# Mutational analysis of a minibinder against RuvC

The surface considered here on RuvC, the endodeoxyribonuclease that resolves Holliday junctions, consists mainly of two helices and an adjoining strand. The binder was a 63-residue miniprotein with two helices.

Target sequence: MDNIKILLSLDQSTKKTGFCIVKNGKYYKSGVLVVNENEKAYERMRLMNEKISELISKVKPDYVVFEQIQFQHNYSTYRQLAQLQGIIMAYLFTHDIPFTVIESTAWKSFIGITGKKREEQKKNTQKFVLDKYGLDVTDDEADSIGIAEWSIAHIIERIE

Starting binder sequence: EEVFFFGRSRKEIKKKLKKQLKKMYKKAMKIFKNNGDDDDDDDKVLVFFYLYFYAQLYLLLFQ

Here is the predicted structure of the unmutated complex.
């Protein structure tokens, strides 16, 4: 019997959060949580936390996996992502939900995502999802599915 | 696994950190709900910054 029955992966930001739900070691459902980008930074963070918290409360995952934040070229954006990550971690800790934070290279390497540029990698991730699941999804949703693929192999199938 | 810090077991420290994280999470959620005109964005940044650091500290010490 599998110790982890429901796993949730997140590719979070204050504007868009891709998510993927894995049930009994298999893809179940995925989607994107969206907040109006014209909201001020802390309002976007509040609204996104509300959406993520609601998703977690409804899904009741046994395990959560999300991507480590990466600096690009904007310190304000990086700070906002770090603050959102901290809120999510605190929610998970206080609700006794175990989680892992992974580097983007870990799941990309695992599923064989090639390309030197970010745009190429996003297209190749979308292609991976289309090839495996027949799903035509946006880049945020595709990344969350990529994280879920890594998690099935390394968290669920390797727990015992 | 028992590791002592400042005369306390690792399990006791983990429990105290979790309680502190619960307190800080509740404070952060109250700040989100109190969207007054006089609110300082720097004060909001500081609260969420500390929340991030305590969460990272918990990870470092216990996972």
């Amino acid at each position: 019997m599998d110790n982890i029955k429901i796993l949730l992966s997140l590719d979070q930001s204050t504007k868009k959060t891709g998510f993927c739900i894995v049930k009994n070691g298999k893809y179940y459902k995925s989607g994107v949580l969206v907040v109006n980008e014209n909201e001020k930074a802390y309002e976007r963070m509040r609204l996104m936390n509300e959406k993520i918290s609601e998703l977690i409360s409804k899904v009741k995952p046994d395990y959560v996996v999300f991507e480590q934040i990466q600096f690009q070229h904007n310190y304000s954006t990086y700070r906002q992502l770090a603050q959102l990550q901290g809120i999510i971690m605190a929610y998970l800790f206080t609700h006794d939900i175990p989680f892992t934070v992974i580097e983007s290279t870990a799941w990309k390497s695992f599923i064989g995502i090639t390309g030197k540029k970010r745009e190429e990698q996003k297209k190749n991730t979308q292609k991976f999802v289309l090839d495996k699941y027949g799903l035509d999804v946006t880049d945020d949703e595709a990344d969350s599915i990529g994280i879920a693929e890594w998690s099935i192999a390394h968290i669920i199938e390797r727990i015992e | 696994e028992e590791v002592f810090f400042f005369g306390r077991s690792r399990k006791e420290i983990k429990k105290k950190l979790k309680k502190q994280l619960k307190k800080m999470y509740k404070k952060a959620m109250k700040i989100f709900k109190n969207n007054g005109d006089d609110d300082d964005d720097d004060d909001k940044v500081l609260v969420f910054f500390y929340l991030y650091f305590y969460a990272q500290l918990y990870l470092l010490l216990f996972q």

All structures and effects described here were computed by structure prediction, and none was measured. Each mutant was made from, and compared with, the best design then available, termed the baseline. Mutations always refer to the binder.

## The two binder helices and their connecting loop

The first mutant combined V45E and L59F in the second helix. The original residues had no assignable contacts, because the starting design could not be placed reliably on the target. The pair was predicted to be helpful and became the baseline. Glu45 formed a salt bridge with target Arg79 and hydrogen bonds to Tyr42 and Gln83, while Phe59 lay against target Met89, Phe93 and Phe99. Either the charge pairing or the hydrophobic packing could have anchored the binder.

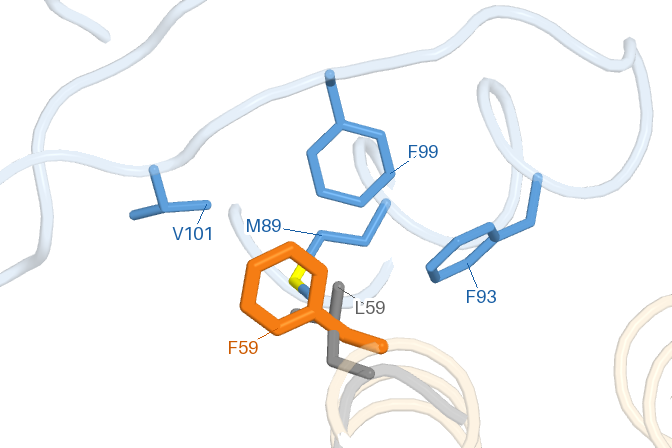
L59F beside target Met89, Phe93 and Phe99, with the old side chain in gray, the new one in orange and target residues in blue. Throughout, dashed lines are the polar contacts of just the one model drawn; the text counts only contacts that most of the models share.

F32D replaced a first-helix ring that rested on target Met45, Arg46 and Ile87. The modelled interaction got weaker, and Phe32 was kept. The mutant had no dependable placement, probably because a short carboxylate could not replace the nonpolar contact, even with an arginine nearby.

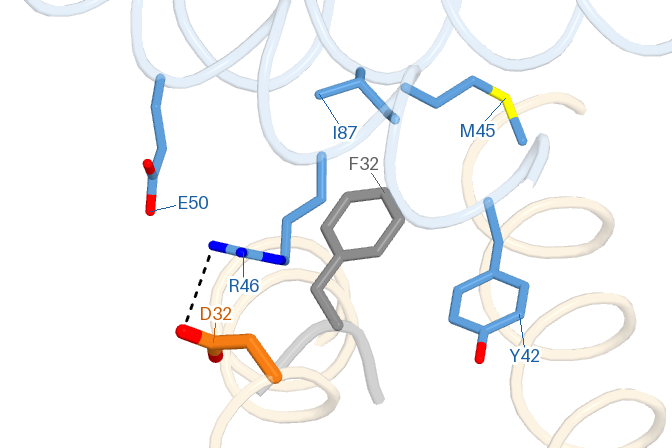
F32D with target Tyr42, Met45, Arg46 and Ile87.

F49D altered a second-helix residue with no consistent target contact. This mutant was predicted to bind much more tightly and became the baseline. Asp49 formed a salt bridge with target Arg79 and a hydrogen bond to Gln83, while the bond from binder Glu45 to Gln83 gave way to one involving backbone. An unused hydrophobic group had apparently become a second acidic partner for the arginine.

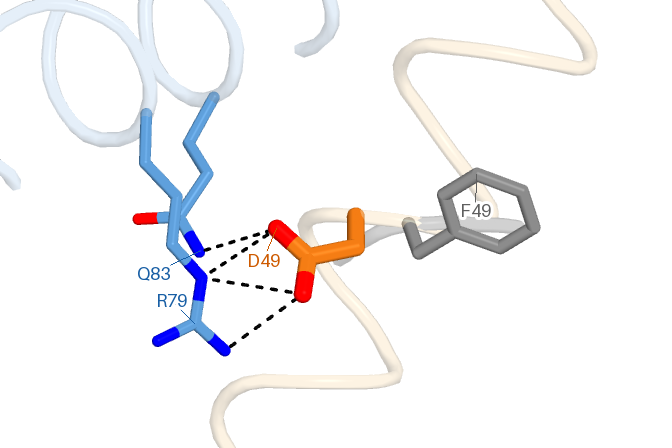
F49D with target Arg79 and Gln83.

D39E lengthened an acidic loop residue that had no lasting contact with RuvC. The prediction was essentially unchanged, and Asp39 stayed. Glu39 found no stable partner either.

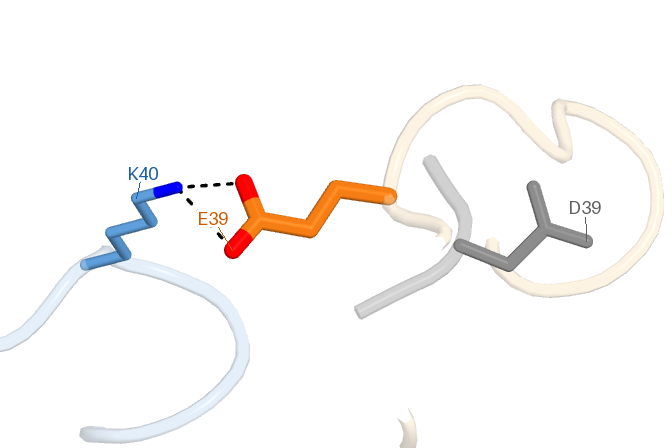
D39E with target Lys40.

## The target strand and the helical face

F32L, G36Y and F59Y were introduced together. Phe32 had touched target Tyr42, Met45, Arg46, Asn49 and Ile87, the loop residue Gly36 had no regular partner, and Phe59 had covered target Met89, Phe93 and Phe99. The modelled interaction got stronger, and all three mutations entered the baseline. Leu32 touched only Arg46, and Tyr36 remained unengaged, but binder Met29 now reached target Ile87. Tyr59 preserved the ring's contacts and added packing and a hydrogen bond to the backbone of target Val101. That bond was a plausible contributor, although it was not tested separately.

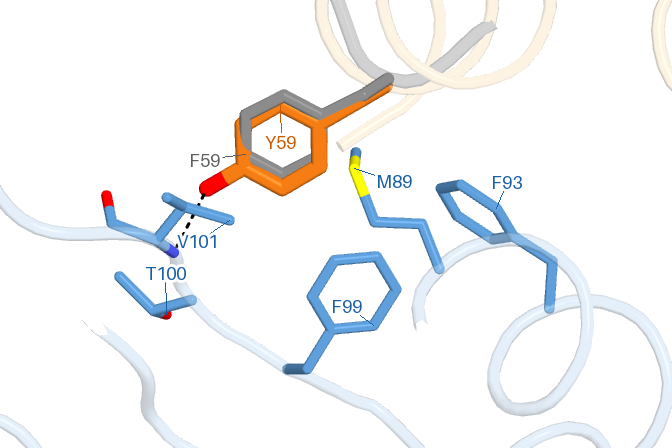
F59Y with target Met89, Phe93, Phe99 and Val101.

The next mutant carried M29F, E45W and Y52H. On the target, Met29 had contacted Ile87; Glu45 had engaged Tyr42, Arg79 and Gln83; and Tyr52, in the second helix, had lain across Ile69, Ala82, Gln85 and Gly86. Predicted binding was far weaker, and the set was discarded. Phe29 only grazed target Asn49, Trp45 retained only Tyr42, and His52 lost Ile69 while gaining a hydrogen bond to Gln85. Both the missing salt bridge and the reduced packing may have contributed.

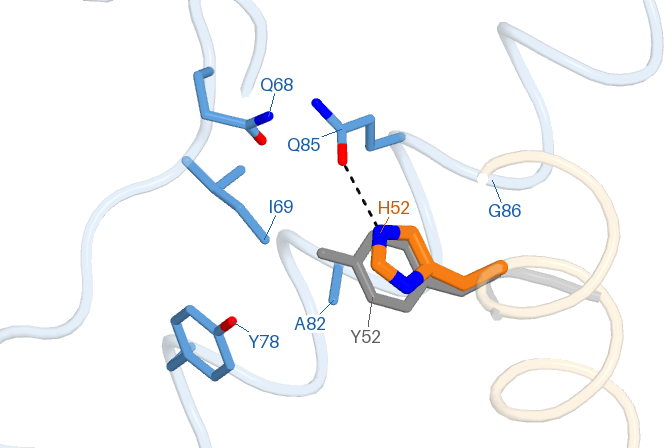
Y52H with target Ile69, Ala82, Gln85 and Gly86.

L32R, E45N and F48Y changed the leucine on target Arg46, the glutamate paired with Arg79, and a second-helix ring on Tyr42, Gln83 and Ile87. The combination was predicted to be very harmful and was not retained. Arg32 merely brushed target Tyr42, Asn45 bonded to Gln83 but lacked the salt bridge, and Tyr48 added contact with Met45. Removing an acid and adding a base near two target arginines was probably unfavorable.

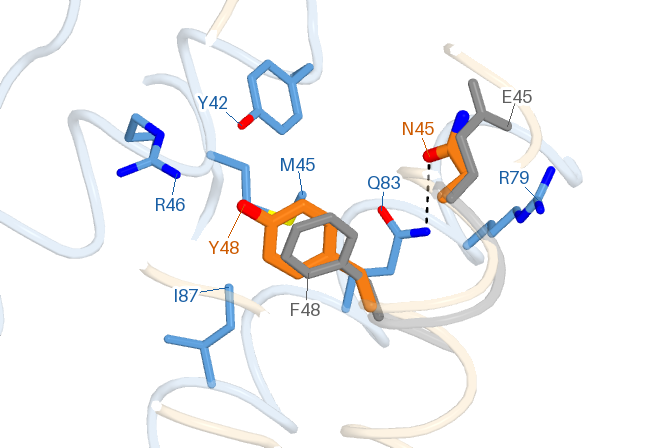
F48Y and E45N with target Tyr42, Met45, Arg79, Gln83 and Ile87.

## Around target Phe93

Y58K replaced a second-helix tyrosine that leaned on target Phe93. The modelled interaction weakened, so Tyr58 remained. Lys58 still reached Phe93, although binder Gln63 no longer did. A flexible, charged chain presumably covered the aromatic surface less well than a ring.

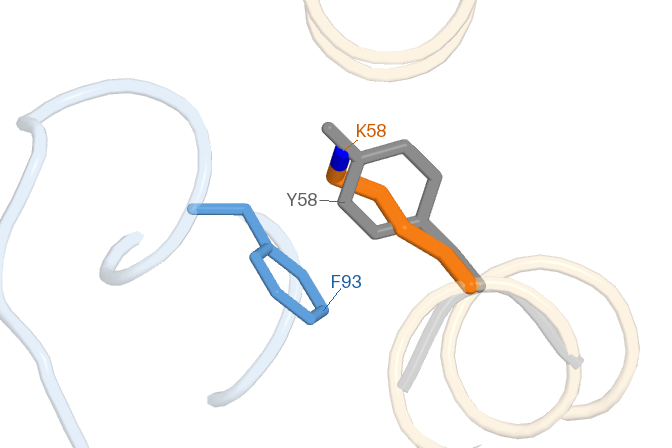
Y58K with target Phe93.

In the first helix, K18M removed a lysine that formed a salt bridge with target Asp96. It was predicted to be harmless but offered no advantage, and was not adopted. Met18 settled against target Phe93, suggesting that nonpolar contact compensated for the lost ion pair.

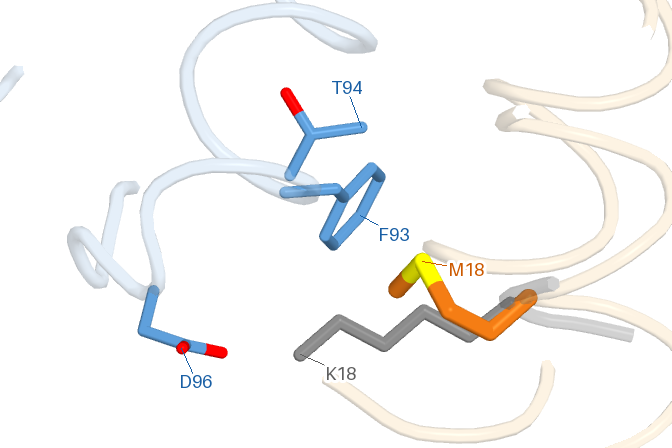
K18M with target Phe93, Thr94 and Asp96.

Y59L restored the starting residue where tyrosine had contacted target Met89, Phe93, Phe99 and Val101. The mutant was predicted to bind much more weakly and was set aside. Leu59 kept only Phe93 and Phe99, and binder Tyr52 lost target Ile69. Leucine cannot form the hydrogen bond to the strand and appeared too short to span the patch.

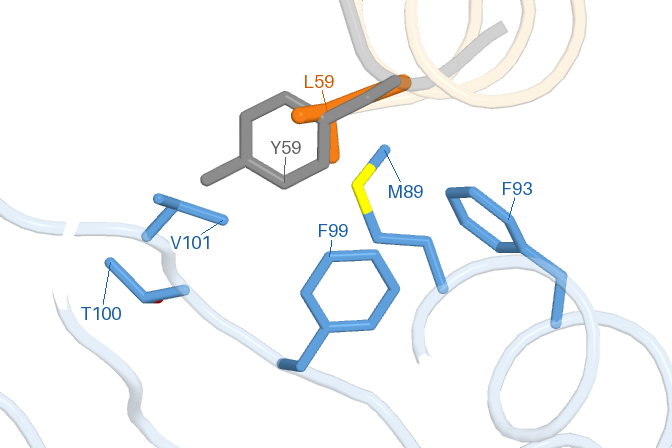
Y59L with target Met89, Phe93, Phe99 and Val101.

## Along the target helices

Y25Q was paired with F48L. Tyr25, in the first helix, had rested on target Ala90 and Tyr91, and Phe48 on target Tyr42, Gln83 and Ile87. Together the mutations were predicted to be harmful, and the baseline stood. Gln25 kept Ala90 but exchanged Tyr91 for a hydrogen bond to target Thr94, whereas Leu48 kept the same partners. The loss of aromatic packing at position 25 was the more evident explanation.

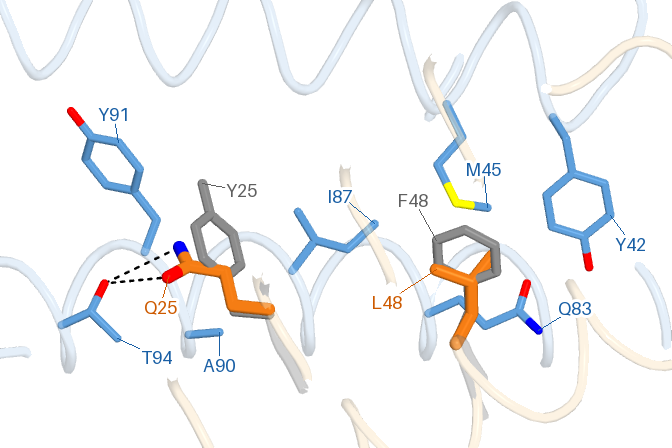
F48L and Y25Q with target Tyr42, Gln83, Ile87, Ala90, Tyr91 and Thr94.

Y25Q was then combined with Y58K, replacing the tyrosine on target Ala90 and Tyr91 and the one on Phe93. The modelled interaction became far weaker, and neither was kept. Gln25 again bonded to Thr94 and Lys58 touched Phe93, while binder Leu21 lost Ala90 and Gln63 lost Phe93. The penalty exceeded that of Y58K alone, implying that the glutamine's hydrogen bond did not make up for the ring.

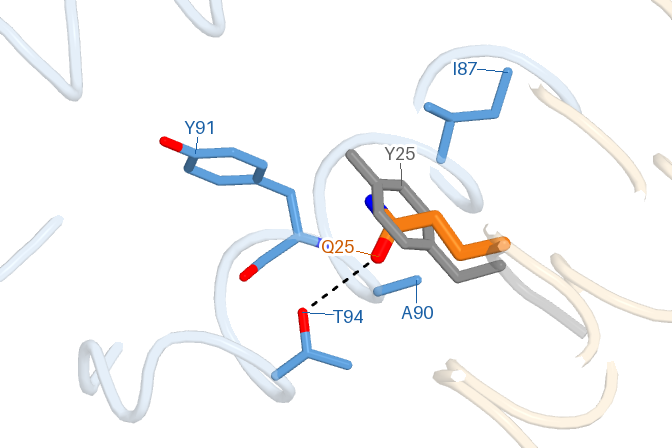
Y25Q with target Ile87, Ala90, Tyr91 and Thr94.

Another mutant combined K22R, L32K and F48Y. Lys22, in the first helix, had touched target Thr94, Leu32 had touched Arg46, and Phe48 had touched Tyr42, Gln83 and Ile87. Much weaker binding was predicted, leaving the baseline in place. Arg22 retained Thr94 and Tyr48 again added target Met45, but Lys32 had no persistent contact. Repulsion from Arg46 was a possible cause, although both mutants with a basic residue at position 32 also carried Tyr48.

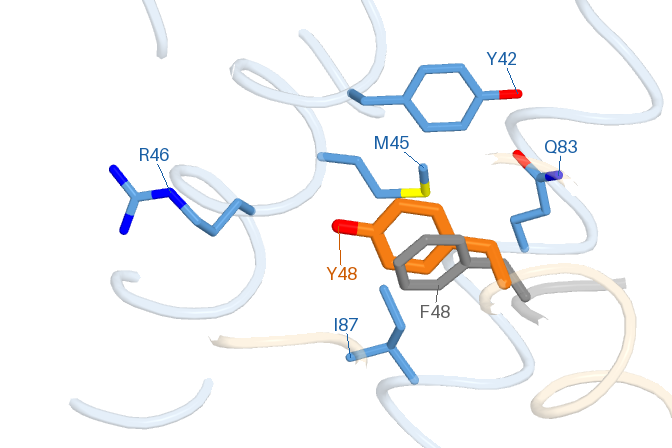
F48Y with target Tyr42, Met45, Arg46, Gln83 and Ile87.

L21A and E45M replaced a first-helix leucine lying on target Ala90 and Phe93, and the glutamate engaging Tyr42, Arg79 and Gln83. The pair was predicted to be strongly harmful and was dropped. Ala21 scarcely reached target Thr94, and binder Met45 kept only Tyr42. Lost hydrophobic contact, lost polar bonds or both could have accounted for this.

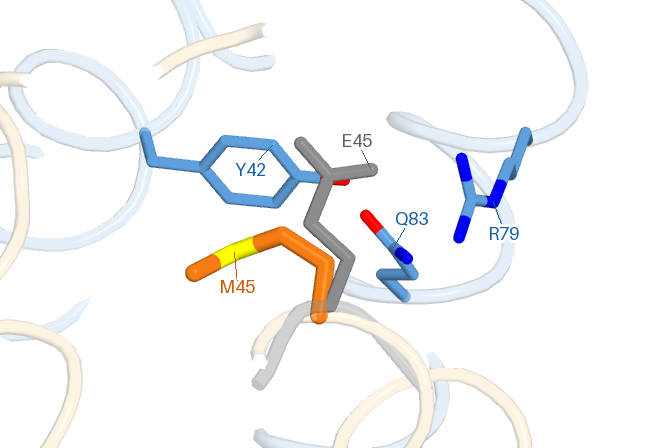
E45M with target Tyr42, Arg79 and Gln83.

L32F and L51E changed the leucine beside target Arg46 and a second-helix leucine seated on Gly86, Ile87 and Ala90. The modelled interaction weakened greatly, and both leucines were retained. The mutant could not be positioned with confidence. Because earlier baselines had accommodated Phe32, the likelier cause was the charge of Glu51 facing a nonpolar surface.

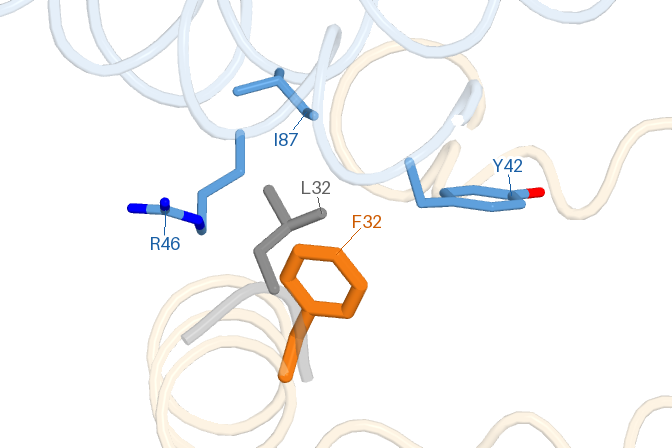
L32F, with the mutant superimposed on the baseline's pose, beside target Tyr42, Arg46 and Ile87.

F6R and F48L altered a loop residue with no regular target partner and the ring on target Tyr42, Gln83 and Ile87. Predicted binding stayed about the same, and the baseline was kept. Arg6 remained unengaged, while Leu48 held Tyr42 and Gln83 but lost Ile87. Leucine therefore seemed tolerable here, supporting Y25Q as the source of the earlier loss with F48L.

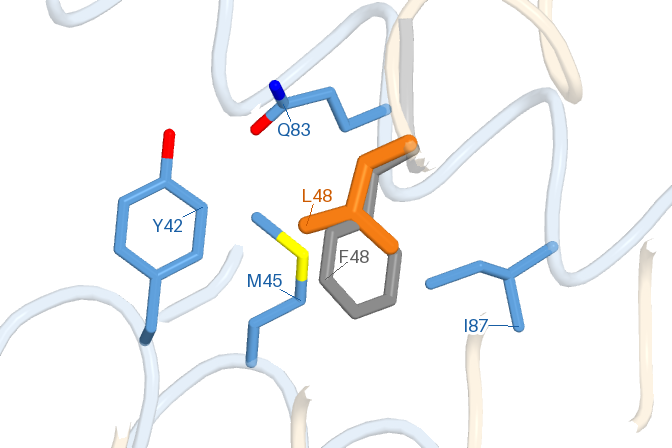
F48L with target Tyr42, Met45, Gln83 and Ile87.

## The interface as a whole

The best design carried F32L, G36Y, V45E, F49D and L59Y relative to the start. It was predicted to bind far more tightly than the starting binder, through a confidently modelled interface.

Final binder sequence: EEVFFFGRSRKEIKKKLKKQLKKMYKKAMKILKNNYDDDDDDDKELVFDYLYFYAQLYYLLFQ

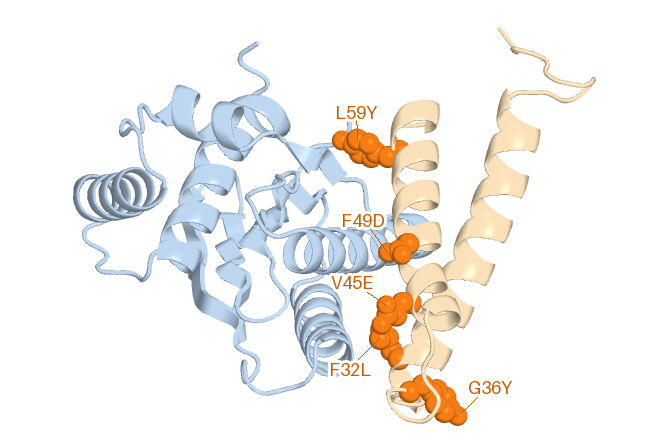
The final complex, with RuvC in pale blue, the binder in pale orange and side chains that differ from the start as orange spheres.

The predictions favored acidic residues at binder positions 45 and 49, facing target Arg79 and Gln83. At the other end of that helix they favored tyrosine at 59, covering target Met89, Phe93 and Phe99 and bonding to the backbone of Val101. Between these sites, the preferred binder surface was largely nonpolar, with aromatic rings at 25 and 58, phenylalanine or leucine at 48, and leucine or phenylalanine at 32. Binder Leu21, Met29, Leu51 and Tyr52 also appeared worth preserving, although they were changed only in combinations. Positions 6, 18 and 39 tolerated the replacements tried.

The predictions disfavored aspartate at 32, lysine at 58 and leucine at 59. On the less certain evidence of combined mutations, they also argued against glutamine at 25, a basic residue at 32 together with tyrosine at 48, removal of the acid at 45, and introduction of an acid at 51.